The target is a PF08786 domain protein from Leptospira.

Target sequence: MVIPAHWVHMVIEGIPAFFEENGSGALQVYAFENKSGNYDLGEELKRYLKTHEIDFEEDKIASFENEEGNKIMACEFVKGERFWMVYMIANRKRMTLFTYNSDEMPPNYLVSELSTVISSIRFF

Starting minibinder sequence: SREVEIEIILNGKKVHLILRYWLDENGEVVFEAELEGLEDEELKDAAKEGVKEDSKYRKEVAKEELNQ

A model of the two together, with the target as the first chain:
């Protein structure tokens, strides 16, 4: 996971967060392991959106795979006057949740940085 | 308990982010993160909002896995 050079980080209640010091947004990251089977990202994203009372709309979900073979599902929404981006990345029995929130839609350079962070994830 | 390790590139250097979660004695989920070279203490409103808003989902997923 490649973090941009001028981003800073903190841990809040055991949850790591990464952000531009002078920006309005932050990226939260956590990971899970399912000993009983692989993750179904469609169901996990549906469950996540339900906790925010957001409808799951298949035509608004991005789905792809990175060069490491990780499955990725992503969407964006607006809640509480903030812009949100959600990414779920899975490889076998492991899943990572990335969430980004900001005052407004991130500019193109920040979207590119977020894409690089998420696509560069590696599990051990 | 669960432990997941992720490689991070910070300032051109490889570091490891170690994420742990478990049930405490009251059956509540506890989350922990270990990231080498971290020392920041500044609070960021957007990060607090993100941690808060993701909490229900994270606890539901973690609790299901920890009860396996």
């Amino acid at each position: 996971m490649v973090i941009p050079a001028h981003w800073v980080h903190m841990v809040i209640e055991g949850i790591p967060a990464f952000f531009e010091e002078n920006g309005s947004g932050a990226l939260q990251v956590y990971a899970f392991e399912n000993k009983s089977g692989n993750y179904d990202l469609g169901e996990e994203l549906k469950r996540y959106l339900k906790t925010h009372e957001i409808d799951f709309e298949e035509d608004k979900i991005a789905s792809f795979e990175n060069e490491e073979g990780n499955k990725i599902m992503a969407c964006e929404f607006v809640k509480g006057e903030r812009f949100w981006m959600v990414y779920m990345i899975a490889n076998r029995k492991r899943m990572t949740l990335f969430t980004y929130n900001s005052d407004e839609m991130p500019p193109n350079y920040l979207v590119s940085e977020l894409s690089t962070v998420i696509s560069s994830i590696r599990f051990f | 308990s669960r432990e997941v390790e992720i490689e991070i590139i910070l300032n051109g250097k490889k570091v490891h982010l170690i994420l742990r979660y478990w049930l405490d004695e009251n059956g509540e989920v506890v989350f922990e993160a270990e990231l080498e070279g971290l020392e920041d203490e500044e609070l960021k409103d957007a990060a607090k909002e993100g941690v808060k808003e993701d909490s229900k989902y994270r606890k539901e997923v973690a609790k299901e896995e920890l009860n396996q």

All structures and binding outcomes here are computed predictions, with no experiment behind them.

The first round makes two swaps in the binder, A46M/R58M, both in its helix. A46 rests against target G25 and A26, with a backbone hydrogen bond to N101, while R58 lies across target I15, Y30 and F32. The pair is predicted to be neutral, so the starting design remains the current lead. M46 adds target S24 but gives up the N101 bond, and M58 no longer reaches target F32. The gains and losses may offset each other.

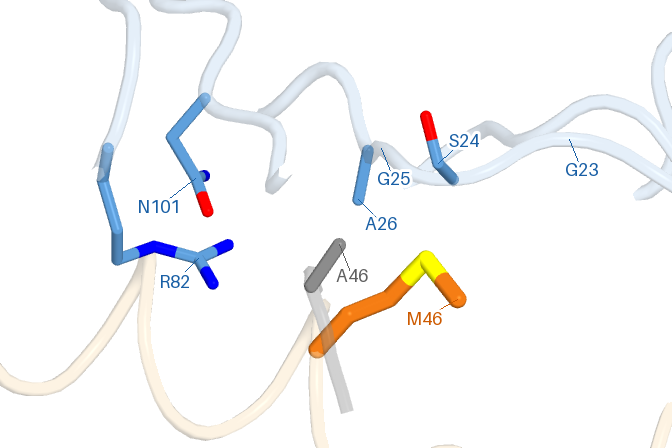
A46M near target G25, A26 and N101, with the old side chain in gray, the new one in orange and target residues in blue. Each close-up shows one of several predicted models, with close polar atoms joined by dashes; a bond that most other predictions lack is treated as absent in the text.

E7D/Q68A shortens two polar side chains. In the first strand, E7 pairs with the backbone of target R122, forms a salt bridge with its side chain and touches F124. The binder's terminal Q68 hydrogen-bonds to target N34, K35 and S36. By the model, binding is about as likely as before, and neither swap is kept. D7 retains the backbone pairing without the salt bridge, and A68 makes no lasting contact, which suggests that the lost interactions are dispensable.

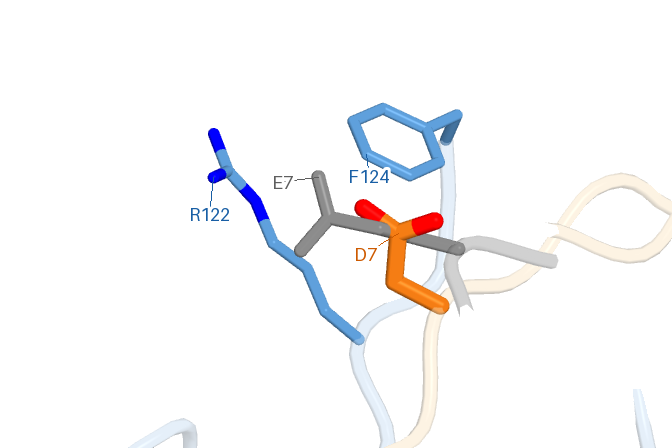
E7D beside target R122 and F124.

L19K/A33V/V51N alters three nonpolar contacts. L19, in the second strand, touches target P16 and A31; A33, in the third, also meets P16; and V51, in the helix, sits against target I12, E13 and I15. The combination is predicted to be deleterious and is dropped. The model cannot place this variant reliably, so its contacts are unknown. Burying a charge or an amide on nonpolar surface could be costly, as could crowding the proline, but the round does not separate these causes.

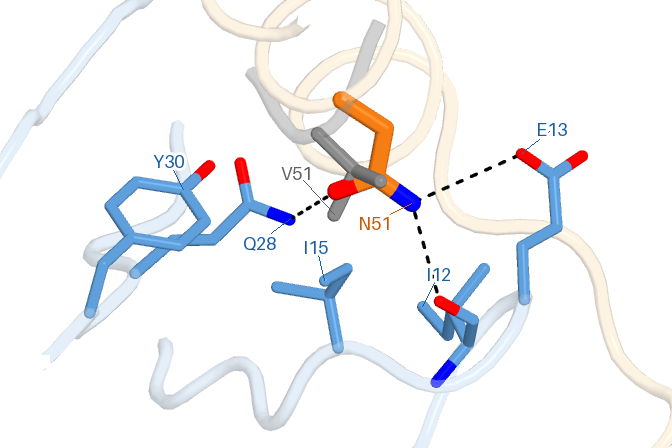
V51N with target I12, E13, I15, Q28 and Y30.

I9E puts a charge at a first-strand position that has no persistent contact with the target. The swap comes out neutral in the prediction, leaving the current lead in place. E9 makes backbone hydrogen bonds with target M1 and I3 and touches V2. Such bonds do not require glutamate, and holding a possibly flexible chain end may be worth little.

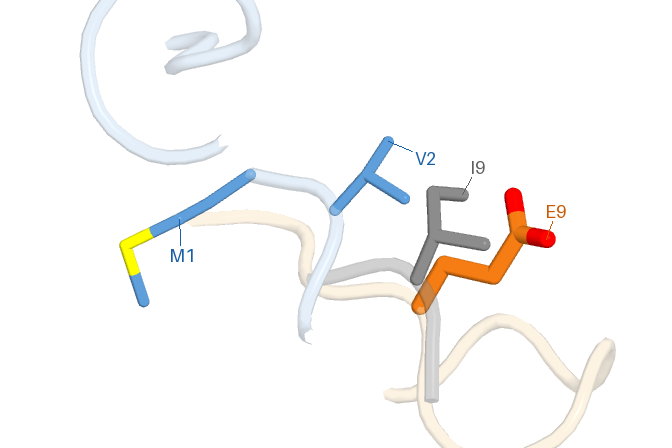
I9E next to target M1 and V2.

L35V trims a third-strand side chain that lies against target H9 and F18. This variant is far more likely to bind, by the model, and becomes the current lead. V35 keeps both partners, and the differences appear around it. Binder L38 trades its packing against target H9 for a backbone hydrogen bond to that residue and a contact with W7, while binder L10 reaches target E113. Valine is compact and well suited to strands, so it plausibly lets the neighboring loop settle more closely on the target.

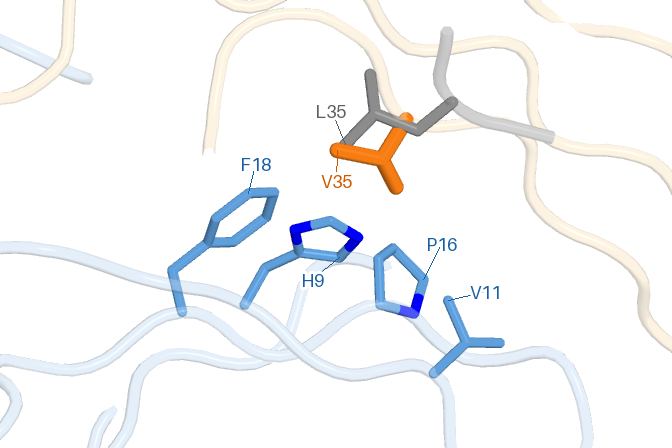
L35V among target H9, V11, P16 and F18.

The next round tries V35I/E41K. V35 touches target H9 and F18, while the loop residue E41 touches target V8 and F19, pairs with the backbone of H9 and sits near the like charge of E21. Together the swaps are predicted to be deleterious, and the current lead keeps V35 and E41. I35 adds target P16, and K41 forms a salt bridge with target E21. These apparent gains do not explain the result. One possibility is that isoleucine, like leucine, is too bulky at position 35, though the lysine may also contribute.

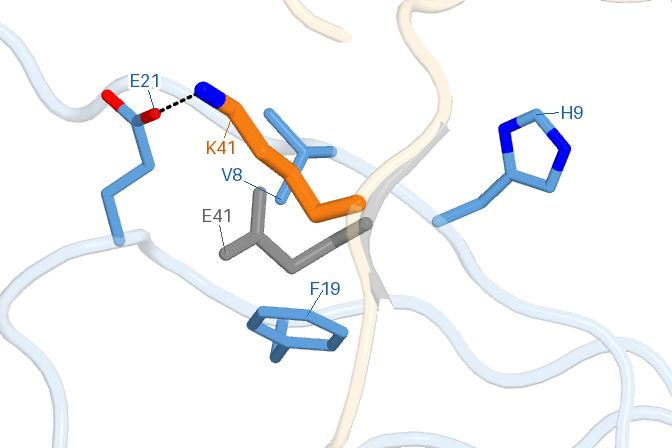
E41K with target V8, H9, F19 and E21.

N11W/Y21N/L43M changes two loops and the second strand. N11 hydrogen-bonds to target A5 and E113 and touches W7. Y21 leans on target F32 and bonds to the backbone of E33, while L43 only grazes target M10. The model rates this variant less likely to bind, so it is set aside. W11 spreads over target A5, W7, Y109 and E113 without the old hydrogen bonds, N21 merely brushes target A31, and M43 stays marginal. Losing the tyrosine's ring and hydrogen bond is a plausible cause, but its effect is not isolated.

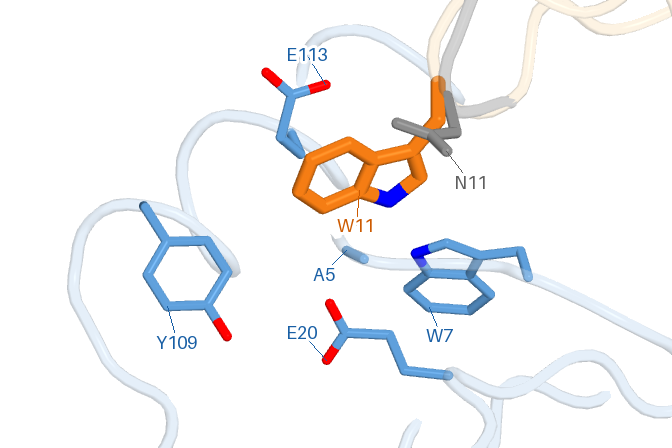
N11W near target A5, W7, Y109 and E113.

I8V/I9V removes one carbon from each of two first-strand residues. I8 sits against target F98, V117 and I121, and I9 touches target S120 and bonds to it through the backbone. The predicted effect is neutral, and both isoleucines stay. The valines keep all of these partners, so a smaller branched side chain appears sufficient here.

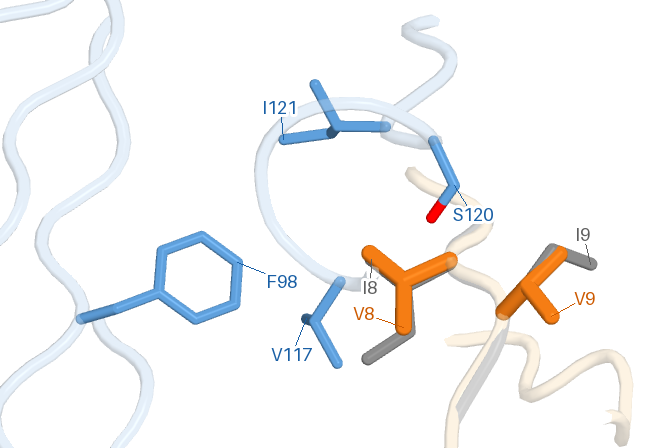
I8V/I9V against target F98, V117, S120 and I121.

I6L/H16K/E65V spans two strands and the helix. I6 fits among target T96, I121 and F123, H16 touches target F124, and E65 meets target N34 and hydrogen-bonds to Y39. This set is predicted to be strongly deleterious and is not carried forward. L6 loses target T96, V65 loses the bond to target Y39, and K16 still touches F124. The first strand also changes partners: binder R2 leaves target E33, binder I8 leaves target F98, and binder positions 7 to 9 pick up target M1. A poorer seating of that strand may explain the drop, though no single swap can be blamed.

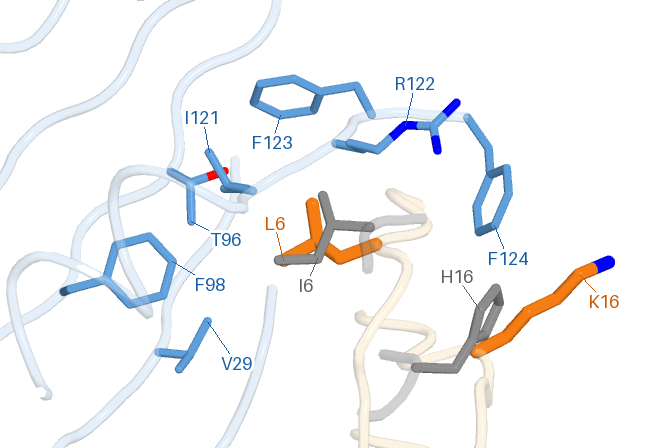
I6L/H16K with target T96, F98, I121, F123 and F124.

D54N removes a charge from the helix while keeping nearly the same shape. D54 hydrogen-bonds to target Y30, Y48, H52 and T99. By the model, the swap makes binding less likely, and the current lead is unchanged. N54 bonds to the same residues but packs less against target T99. A carboxylate may accept these hydrogen bonds better than an amide in this setting, although the contacts themselves say little about why.

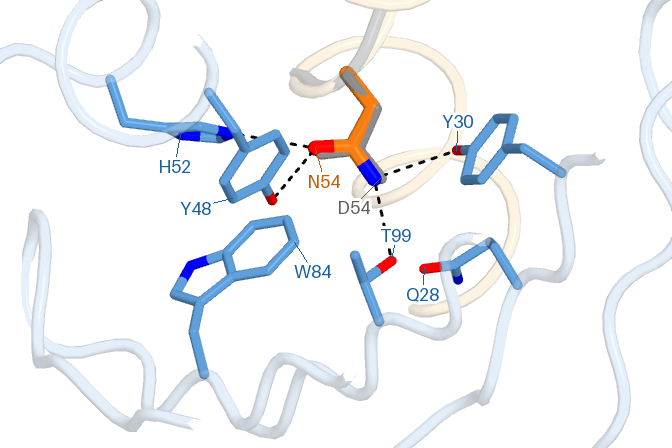
D54N among target Y30, Y48, H52 and T99.

K44Q/D54N/R58A combines that swap with the removal of two positive charges. The loop residue K44 touches target F19 and bonds to the backbone of G23, and D54 holds its polar cluster. In the current lead, R58 forms a salt bridge with target E13 as well as covering I15, Y30 and F32. The trio is predicted to be beneficial, and all three swaps are carried forward. Q44 adds a bond to the backbone of target G25, N54 bonds only to target Y48 and T99, and A58 touches just target Y30. Since D54N alone is unfavorable, the gain presumably involves one or both of its companions. Removing the arginine one helical turn away might, for example, make a neutral residue at position 54 easier to accommodate.

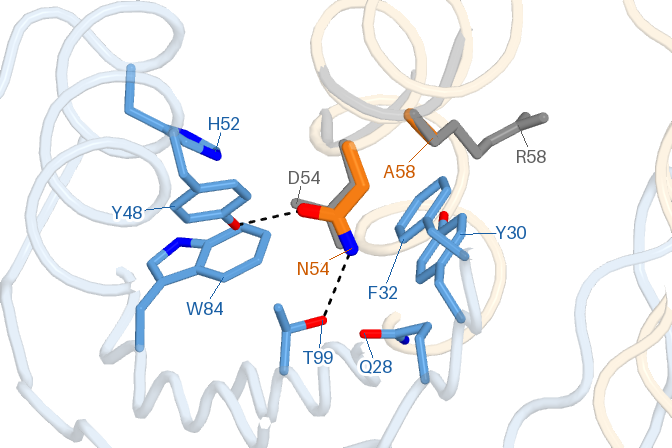
D54N/R58A with target Y30, F32, Y48, H52 and T99.

E41S/L43Y edits the loop leading into the helix. E41 touches target V8 and F19 and pairs with H9, still close to the acidic target E21, while L43 rests on target M10. The model finds this variant more likely to bind, making it the current lead. S41 preserves the packing and backbone pairing without the like-charge neighbor, and Y43 stays on target M10. Relief of repulsion, a broader surface against the methionine, or both could account for the gain.

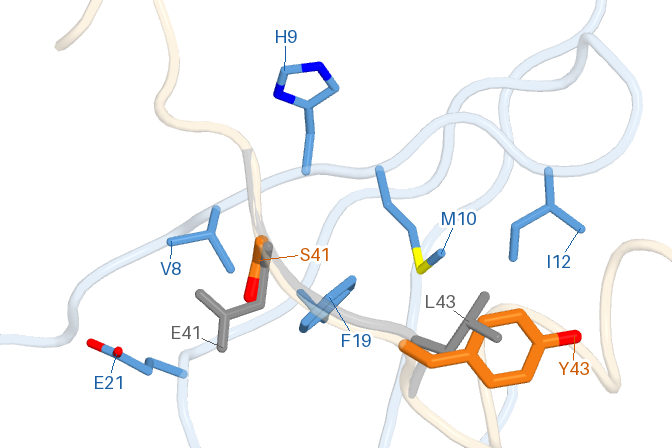
E41S/L43Y beside target V8, H9, M10, F19 and E21.

S41H/Q44Y brings two rings into the same loop. S41 contacts target V8, H9 and F19, and Q44 touches target F19 while bonding to the backbone of G23 and G25. The swaps are predicted to be deleterious, so S41 and Q44 remain. H41 gains a hydrogen bond to target E21, and Y44 extends to target S24 and A26. However, binder A46 loses target A26, and binder A47 loses target F19 and Q28. The larger side chains seem to make their contacts at the expense of the start of the helix.

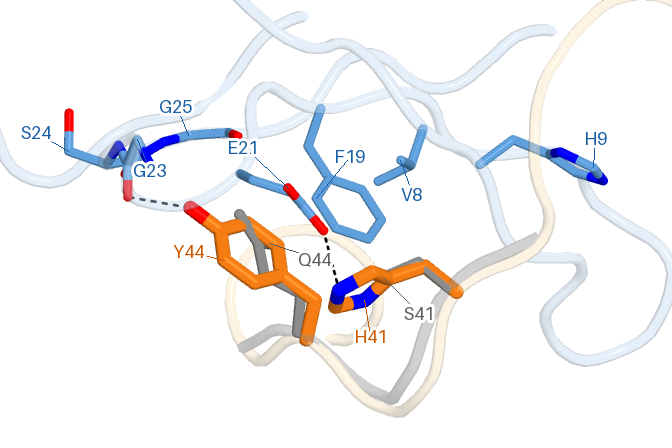
S41H/Q44Y near target H9, F19, E21, G23, S24 and G25.

F31A/E32K/E64Q changes the third strand and the far end of the helix. F31 covers target G14 and I15, E32 scarcely reaches G14, and E64 forms a salt bridge with target R47. The round is predicted to be neutral, and none of it is kept. A31 loses target I15, K32 remains peripheral, and Q64 holds target R47 with a hydrogen bond. Neither the ring nor the salt bridge looks essential.

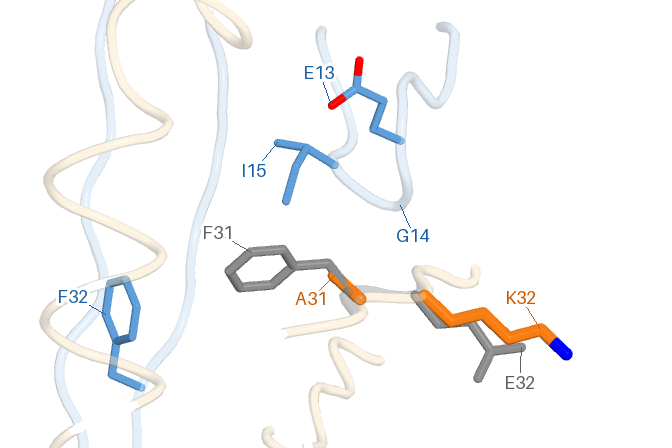
F31A/E32K alongside target E13, G14, I15 and F32.

V4I enlarges a first-strand residue that touches target A31 and R94. Binding is neither more nor less likely, by the model, and valine stays. I4 keeps target A31 and exchanges R94 for F32 and E33, while binder R2 gains a salt bridge with target E33. The site appears to accept either branched residue.

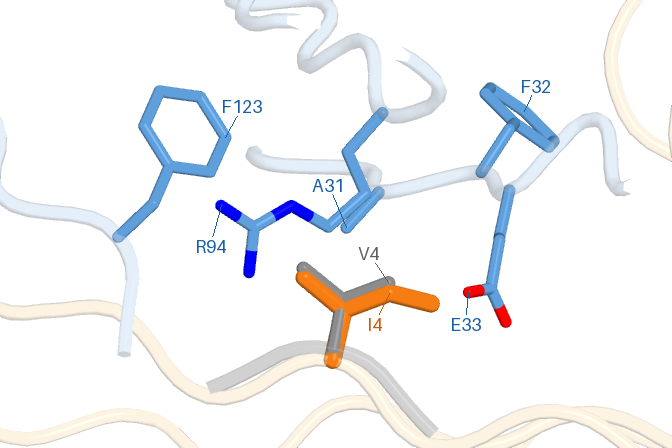
V4I with target A31, F32, E33 and R94.

I6F places a ring where I6 meets target T96, I121 and F123. The prediction is neutral, so the current lead stands. F6 retains these partners and adds target V29, while binder L17 and L19 rearrange their contacts. The pocket seems to have room for a larger hydrophobic residue without rewarding it.

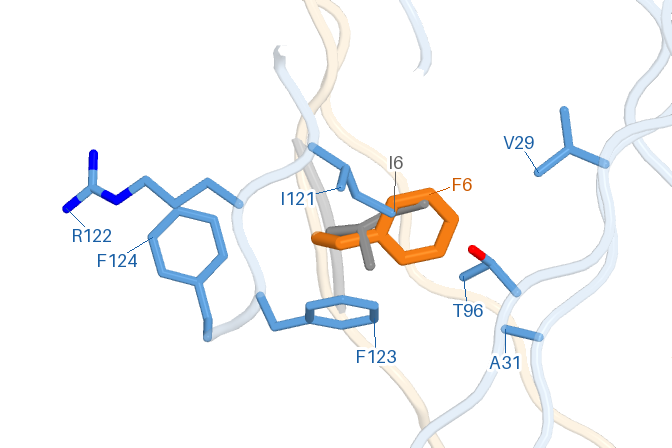
I6F among target V29, T96, I121 and F123.

E5R/L38I pairs a charge reversal with a change in branching. E5, in the first strand, lies against target F124 and pairs with its backbone. The loop residue L38 touches target W7, V8 and F18, with a backbone bond to H9. These swaps are predicted to be neutral and are not adopted. R5 keeps the backbone pairing, although both it and binder H16 lose their packing against target F124, and I38 adds packing against target H9. The preserved backbone bonds may matter more here than the exact side chains.

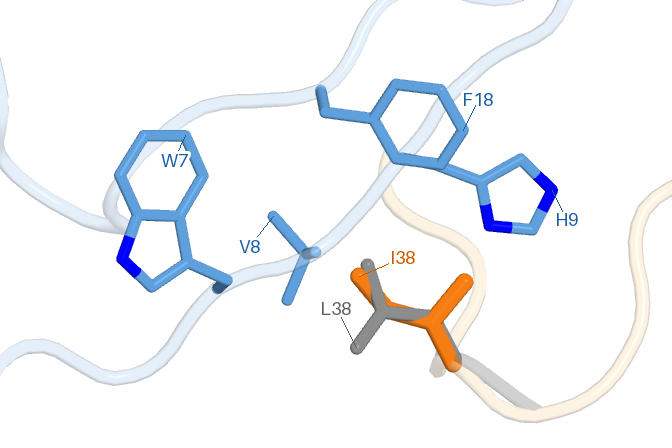
L38I beside target W7, V8, H9 and F18.

The best design overall carries L35V/E41S/L43Y/K44Q/D54N/R58A. By the model, it is far more likely to bind than the starting design, and its interface is predicted with confidence.

Final sequence: SREVEIEIILNGKKVHLILRYWLDENGEVVFEAEVEGLEDSEYQDAAKEGVKENSKYAKEVAKEELNQ

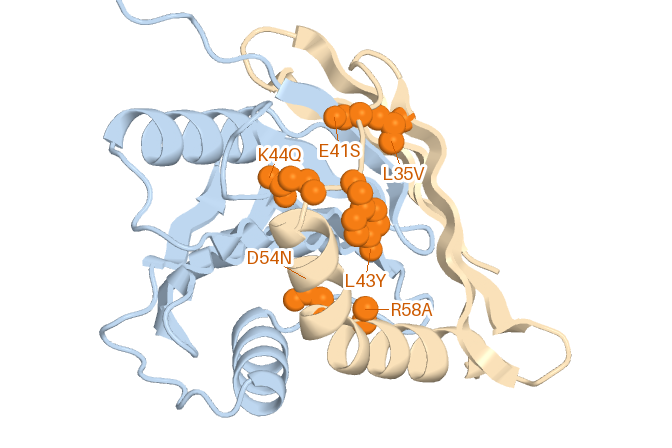
The whole final complex, with the target in pale blue, the binder in pale orange and the side chains that differ from the start as orange spheres.

Against this target, the predictions favor a binder that combines hydrophobic strands with backbone pairing: binder positions 5 and 7 pair with target F124 and R122, and positions 39 and 41 with target H9. Nonpolar side chains at binder positions 6 and 8 cover the target patch around F98, I121 and F123, with some freedom in size. The clearest preference is for a compact valine at position 35, against target H9 and F18. In the following loop, the favored combination has modest, uncharged polar residues at 41 and 44, and tyrosine at 43 against target M10. Binder position 54 suits a hydrogen-bonding partner for target Y48 and T99, with asparagine favored only in the company of binder Q44 and A58. Binder Y57 also makes broad contact, but is never varied.

The predictions argue against bulky rings at 41 and 44 together, and against I6L/H16K/E65V most strongly. They also support keeping binder L19, Y21, A33 and V51, though that evidence comes only from combined swaps. Salt bridges at positions 7 and 64 appear optional, and extra contacts alone are a poor guide to better predicted binding.